# Nanobody mutations at a helical site on FliS

This site asks a binder to cover greasy and aromatic side chains while accommodating the charged groups scattered among them. It lies on the helices of FliS, a flagellar secretion chaperone from Xanthomonadaceae, and the binder is a 117-residue nanobody.

Target sequence: MTNRTKGTPIPVCEPDPHAQVALLLQGAVHRGHIAGRALQSKDAKGCARAVMSALRIIDTLHAALDPRAGEIANRLQYLYSYVALRMLEGHGSSDPVPIAEATQLLAEIASGWAAIPLEQRAGPAIAA

Starting nanobody: QVQLVESGGGLVQAGGSLRLSCAASGITGDFAMMAWYRQDPGKQRALVARIHRSDYKRYDDSVKGRFTISRDNAKNTVHLQMNSLKPEDTAVYYCNAFNLKRFKDYWGQGTQVTVSS

This is the structural model for those sequences.
Amino acid sequence: MTNRTKGTPIPVCEPDPHAQVALLLQGAVHRGHIAGRALQSKDAKGCARAVMSALRIIDTLHAALDPRAGEIANRLQYLYSYVALRMLEGHGSSDPVPIAEATQLLAEIASGWAAIPLEQRAGPAIAA
Amino acid sequence: QVQLVESGGGLVQAGGSLRLSCAASGITGDFAMMAWYRQDPGKQRALVARIHRSDYKRYDDSVKGRFTISRDNAKNTVHLQMNSLKPEDTAVYYCNAFNLKRFKDYWGQGTQVTVSS
Repeated sequence: MTNRTKGTPIPVCEPDPHAQVALLLQGAVHRGHIAGRALQSKDAKGCARAVMSALRIIDTLHAALDPRAGEIANRLQYLYSYVALRMLEGHGSSDPVPIAEATQLLAEIASGWAAIPLEQRAGPAIAA
Repeated sequence: QVQLVESGGGLVQAGGSLRLSCAASGITGDFAMMAWYRQDPGKQRALVARIHRSDYKRYDDSVKGRFTISRDNAKNTVHLQMNSLKPEDTAVYYCNAFNLKRFKDYWGQGTQVTVSS
């Protein structure tokens, strides 16, 4: 798979599973920030859209986990579940605090994911 | 460097209680999660309870209502209050801490819990 959209403004890169997860994590962080700003502006519809987009990304991240990858996969599943819970809680109560906490946690996950050494990056999930 | 030290295990009669404690030493790192696992004789290690720094908790179904996990973030300690103990709770219990920035687990040496009938 060399190019998916040759000749478009969107860069075509050969995906590797680690890079795909990293992009998804950054996208989820971005949506969390949008949701927080929407609540500050009293834009309930904008918050709902951003939260639902973040939750779809989180569902994709969760589905990409390989349970055979051991405790790291178990940790990520637990953290993704918590992020989803806090996103929904903040949206449902129009409270920016849970959304900011979820967004911060996603950013921490993204940072830790980027720190995984190249030789340990394999498949759709982290190989142990 | 980072060392987890468990305490509080031992022998107890069925229906009794124990409190396990675990302290991280060597650094005051950011452990996003701390947990207790158990290993039954001849079996694989299994999650008993996990707690996030925000106090979000998860329990194995077999211990819900009987065990309570708690942590002190300032001291990097985690506790497992084990009430209404049963003989099937007999196992080696392991403390676990997870450093999110390094994506790394740390494990204690384990502490034996034995519940006699």

Residues are numbered sequentially along each chain, without an antibody numbering scheme. All structures and effects here come from computational prediction, not from measurement. Each mutant changes one nanobody residue in the best design so far and is compared with that design.

## Tyr56Ser

Tyr56Ser, in CDR2, is predicted to weaken binding greatly. The tyrosine lies against the target's Tyr78 and Tyr82 and makes a backbone hydrogen bond with Tyr78. The mutant has no reliable pose, but serine is probably too small to cover these rings.

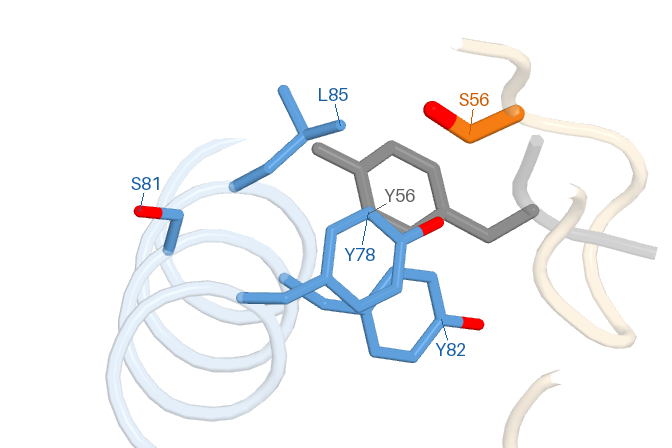
Tyr56Ser beside target Tyr78, Ser81, Tyr82 and Leu85, with the old side chain gray, the new one orange and target residues blue. In every panel, a dashed line is a polar contact in that particular model; the text goes by what most predictions agree on, which may be fewer bonds.

## Met33Ser

A large loss of binding is predicted for Met33Ser in CDR1. Methionine's flexible, nonpolar chain touches target Arg75, Tyr78 and Leu79. A short polar replacement may leave a gap there, although the mutant cannot be placed with confidence.

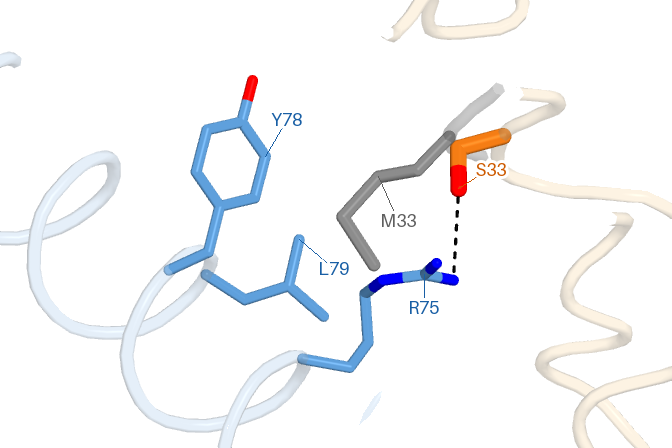
Met33Ser with target Arg75, Tyr78 and Leu79.

## Phe98Ile

In CDR3, Phe98Ile is expected to weaken binding sharply. The phenylalanine rests against target Arg75, and the mutant's position is uncertain. Branched isoleucine remains hydrophobic but lacks the flat face that can suit an arginine.

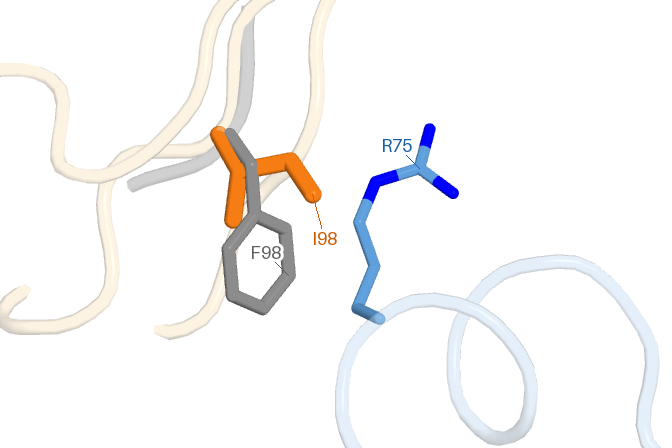
Phe98Ile overlaid on the earlier design's pose, with target Arg75.

## Arg50Phe

Predicted binding falls steeply with Arg50Phe. This CDR2 arginine contacts target Tyr78 but also sits near the like charge of target Arg75. Phenylalanine removes that possible repulsion, yet no dependable pose emerges, suggesting that the arginine contributes more than it costs.

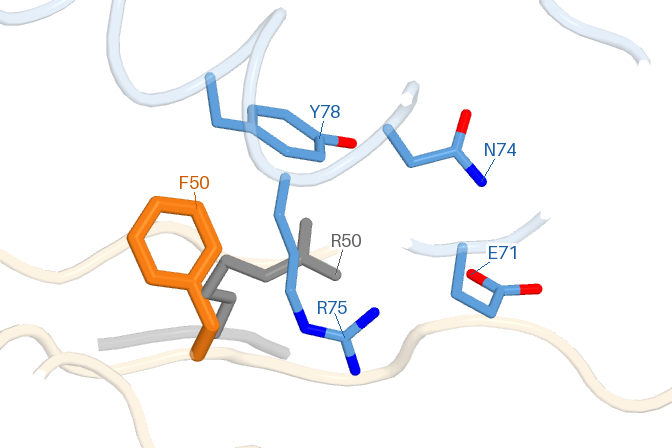
Arg50Phe among target Glu71, Asn74, Arg75 and Tyr78.

## Arg53Tyr

Arg53Tyr, also in CDR2, is predicted to bind much more weakly. The arginine forms a salt bridge with target Glu108, which neutral tyrosine cannot reproduce. That is a plausible cause, though the mutant's contacts remain unresolved.

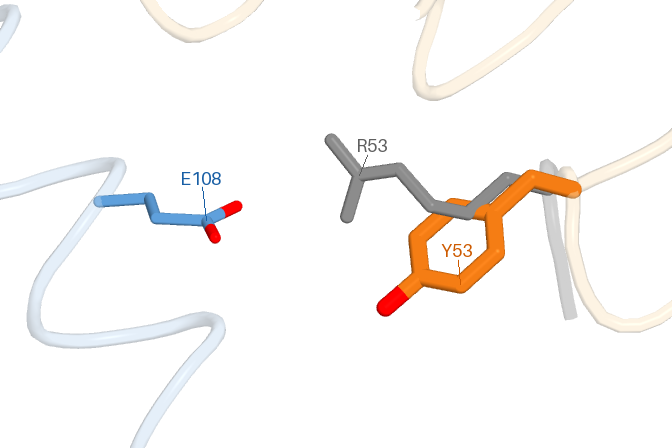
Arg53Tyr near target Glu108.

## Arg50His

Arg50His markedly weakens predicted binding. Histidine still touches target Tyr78, and the like-charge pairing with target Arg75 disappears. Elsewhere, however, nanobody Ser54 stops nestling against target Tyr82, and nanobody Arg58 loses its hydrogen bond to target Gln77. The shorter side chain may change how CDR2 settles.

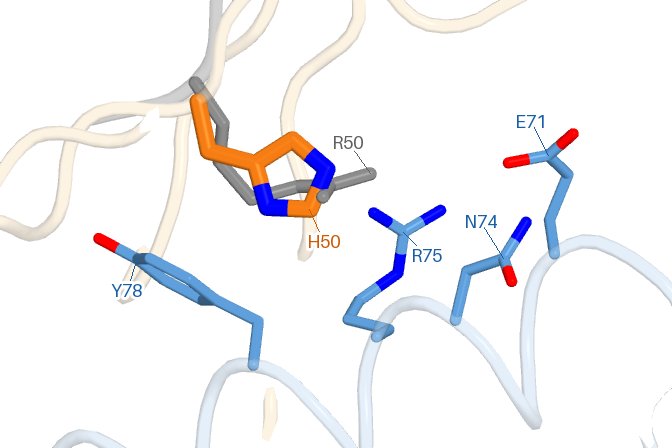
Arg50His among target Glu71, Asn74, Arg75 and Tyr78.

## Phe98Pro

With Phe98Pro, binding is predicted to be far weaker. The ring that meets target Arg75 is gone, and no convincing arrangement is found. Proline also restricts the backbone and could distort CDR3.

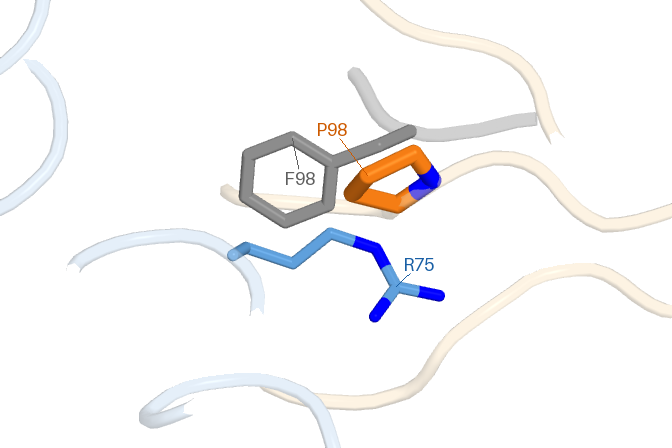
Phe98Pro overlaid on the earlier design's pose, with target Arg75.

## Tyr56Ile

Tyr56Ile brings a severe drop in predicted binding. Its pose is too uncertain to show what replaces the contacts with target Tyr78 and Tyr82. Since isoleucine fares poorly as serine does, hydrophobicity alone seems insufficient, and the ring's breadth may matter.

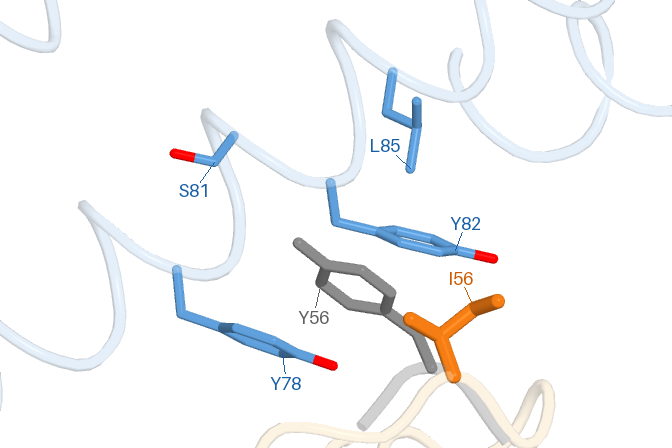
Tyr56Ile beside target Tyr78, Ser81, Tyr82 and Leu85.

## His52Phe

His52Phe, in CDR2, is predicted to strengthen binding. Histidine lies against target Tyr78 and makes a backbone hydrogen bond with it, whereas phenylalanine meets target Leu79 and Tyr82. A nonpolar side chain plausibly suits this patch better.

The surroundings shift too. Nanobody Ser54 gains a hydrogen bond to target Glu101, Phe98 reaches target Leu79, and Asp105 touches target Glu71. Nanobody Arg50 is no longer close to target Arg75, while Ser54 loses its packing against target Tyr82 and Tyr56 its backbone bond with target Tyr78. This mutant becomes the best design so far.

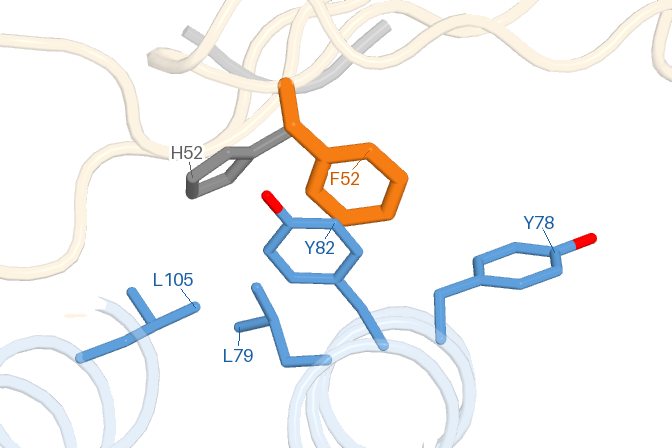
His52Phe with target Tyr78, Leu79, Tyr82 and Leu105.

## Arg50Val

On the Phe52 design, Arg50Val is predicted to weaken binding substantially. Arginine reaches target Tyr78, but valine makes no lasting contact with FliS. Nanobody Leu47 now touches that tyrosine, and nanobody Leu100 loses target Leu79. Together with the phenylalanine and histidine mutants, this suggests that arginine's length or charge matters here.

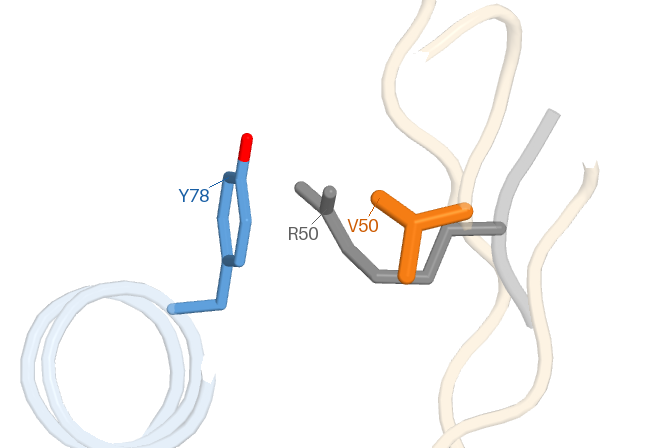
Arg50Val near target Tyr78.

## Asn96Lys

A major loss of binding is computed for Asn96Lys in CDR3. Asparagine hydrogen-bonds to target Arg75, and the mutant yields no trustworthy pose. Lysine cannot accept a hydrogen bond through its charged side chain and would probably repel the arginine.

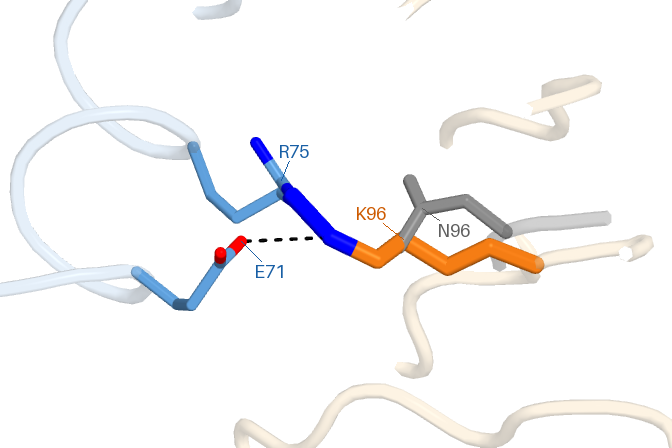
Asn96Lys with target Glu71 and Arg75.

## Tyr56Thr

Tyr56Thr is predicted to weaken binding. In the Phe52 design, the tyrosine spans target Tyr82 and Leu85. Threonine touches Tyr82 and hydrogen-bonds to it, but misses Leu85. The new bond apparently does not make up for the smaller surface.

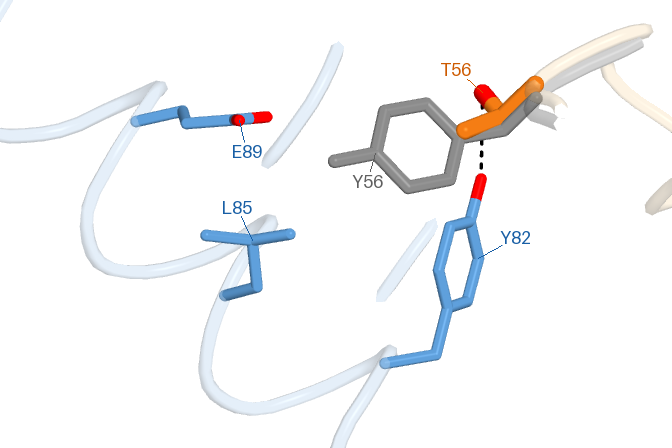
Tyr56Thr beside target Tyr82, Leu85 and Glu89.

## Phe103Ser

Predicted binding suffers heavily with Phe103Ser. This CDR3 ring occupies a hydrophobic pocket formed by target Ile72, Leu76, Gly112, Trp113 and Ile116. Serine only grazes Ile72 and Gly112, and nanobody Asp105 loses contact with target Glu71. Leaving the pocket largely empty is the likely cost.

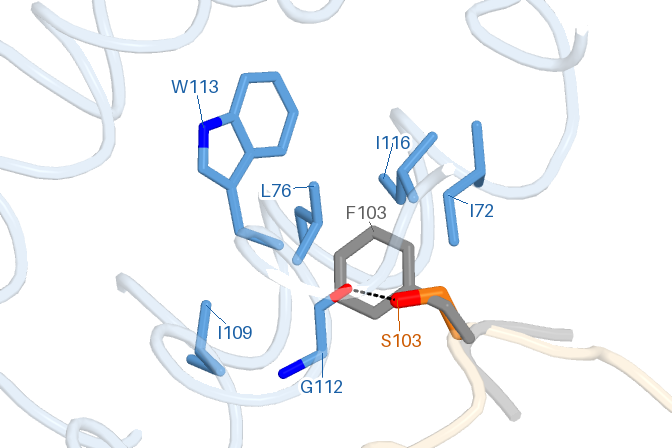
Phe103Ser among target Ile72, Leu76, Ile109, Gly112, Trp113 and Ile116.

## Phe52Leu

Phe52Leu is predicted to strengthen binding further. Leucine keeps the contact with target Tyr82 and exchanges target Leu79 for Tyr78. Nanobody Arg50 is again near target Arg75, and nanobody Asp105 no longer rests against target Glu71. Both replacements for histidine are nonpolar, and leucine may fit better between the tyrosines, though the contacts do not settle why. Leu52 is carried forward.

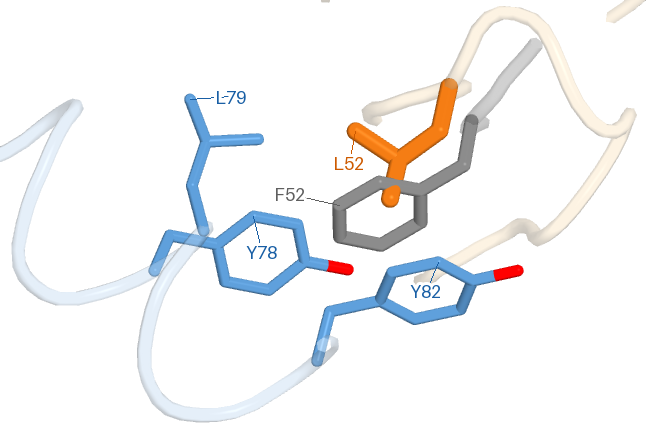
Phe52Leu with target Tyr78, Leu79 and Tyr82.

## Arg53Ser

In the Leu52 design, Arg53Ser lowers predicted binding. The salt bridge to target Glu108 is lost, and serine finds no consistent partner. As with tyrosine at this position, the missing positive charge is a likely explanation.

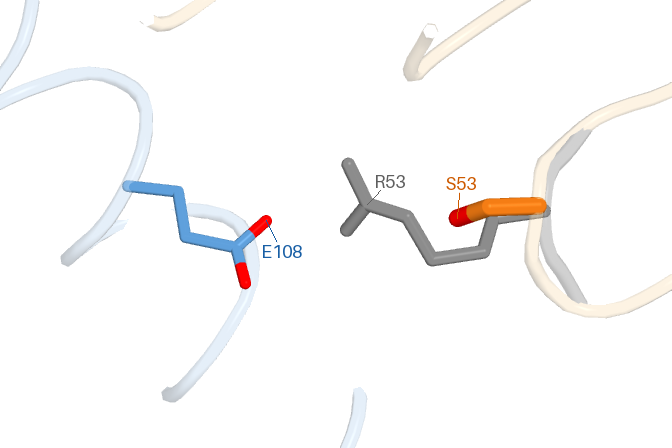
Arg53Ser near target Glu108.

## Phe98Met

Phe98Met is expected to weaken binding. Phenylalanine now touches target Ile72, Arg75 and Leu79, of which methionine keeps only Arg75. Nanobody Tyr37 switches its hydrogen bond from target Arg75 to Glu71 and leans against that glutamate. The same glutamate gains a salt bridge with nanobody Arg50 and loses its like-charge pairing with nanobody Asp105. These gains apparently cannot replace the ring, which isoleucine and proline also lack.

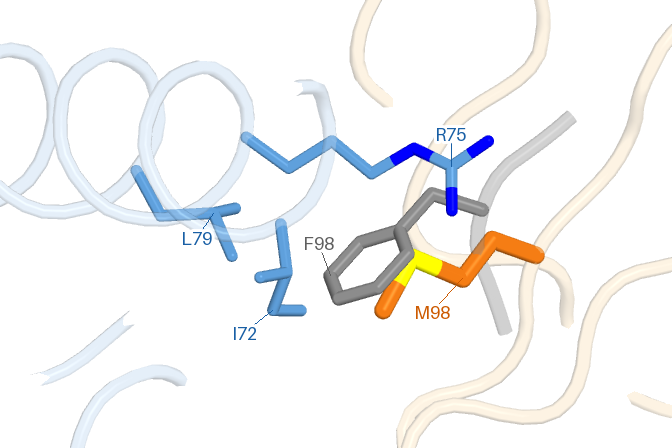
Phe98Met with target Ile72, Arg75 and Leu79.

## The resulting design

The best design overall differs from the start only by His52Leu, reached through phenylalanine. It is predicted to bind far more strongly than the starting nanobody, with a confidently modelled interface.

Final nanobody: QVQLVESGGGLVQAGGSLRLSCAASGITGDFAMMAWYRQDPGKQRALVARILRSDYKRYDDSVKGRFTISRDNAKNTVHLQMNSLKPEDTAVYYCNAFNLKRFKDYWGQGTQVTVSS

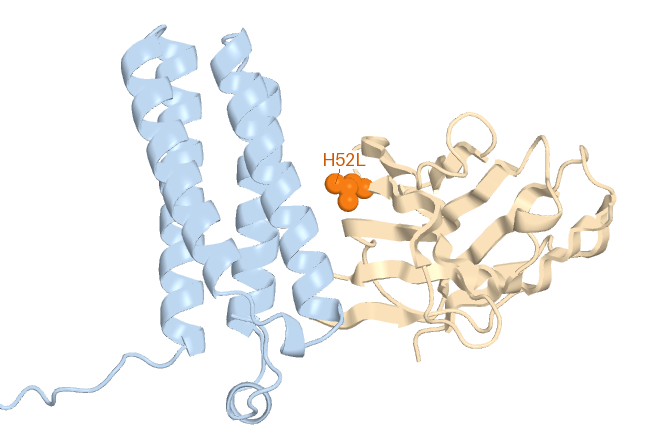
The final complex, with FliS pale blue, the nanobody pale orange and the side chain that differs from the start as orange spheres.

## What FliS wants from a binder

The predictions favor broad nonpolar coverage. Nanobody Phe103 fills the pocket around target Trp113, while Met33 and Phe98 cover target Arg75 and Leu79. Position 52 does best with a nonpolar side chain against the target's tyrosines, leucine ahead of phenylalanine, and position 56 prefers tyrosine's ring over target Tyr82 and Leu85.

The polar positions appear just as selective. Nanobody Arg53 pairs with target Glu108, and Asn96 gives target Arg75 a neutral hydrogen-bond partner. Nanobody Tyr37 and Asp105 also engage that arginine, and Trp107 meets target Glu71, though these positions are untested. Nanobody Arg50 outperforms every replacement tried, despite the like charge nearby.

The predictions argue against shrinking nanobody residues 33, 56 or 103, removing the ring at 98, neutralizing 50 or 53, and placing lysine at 96.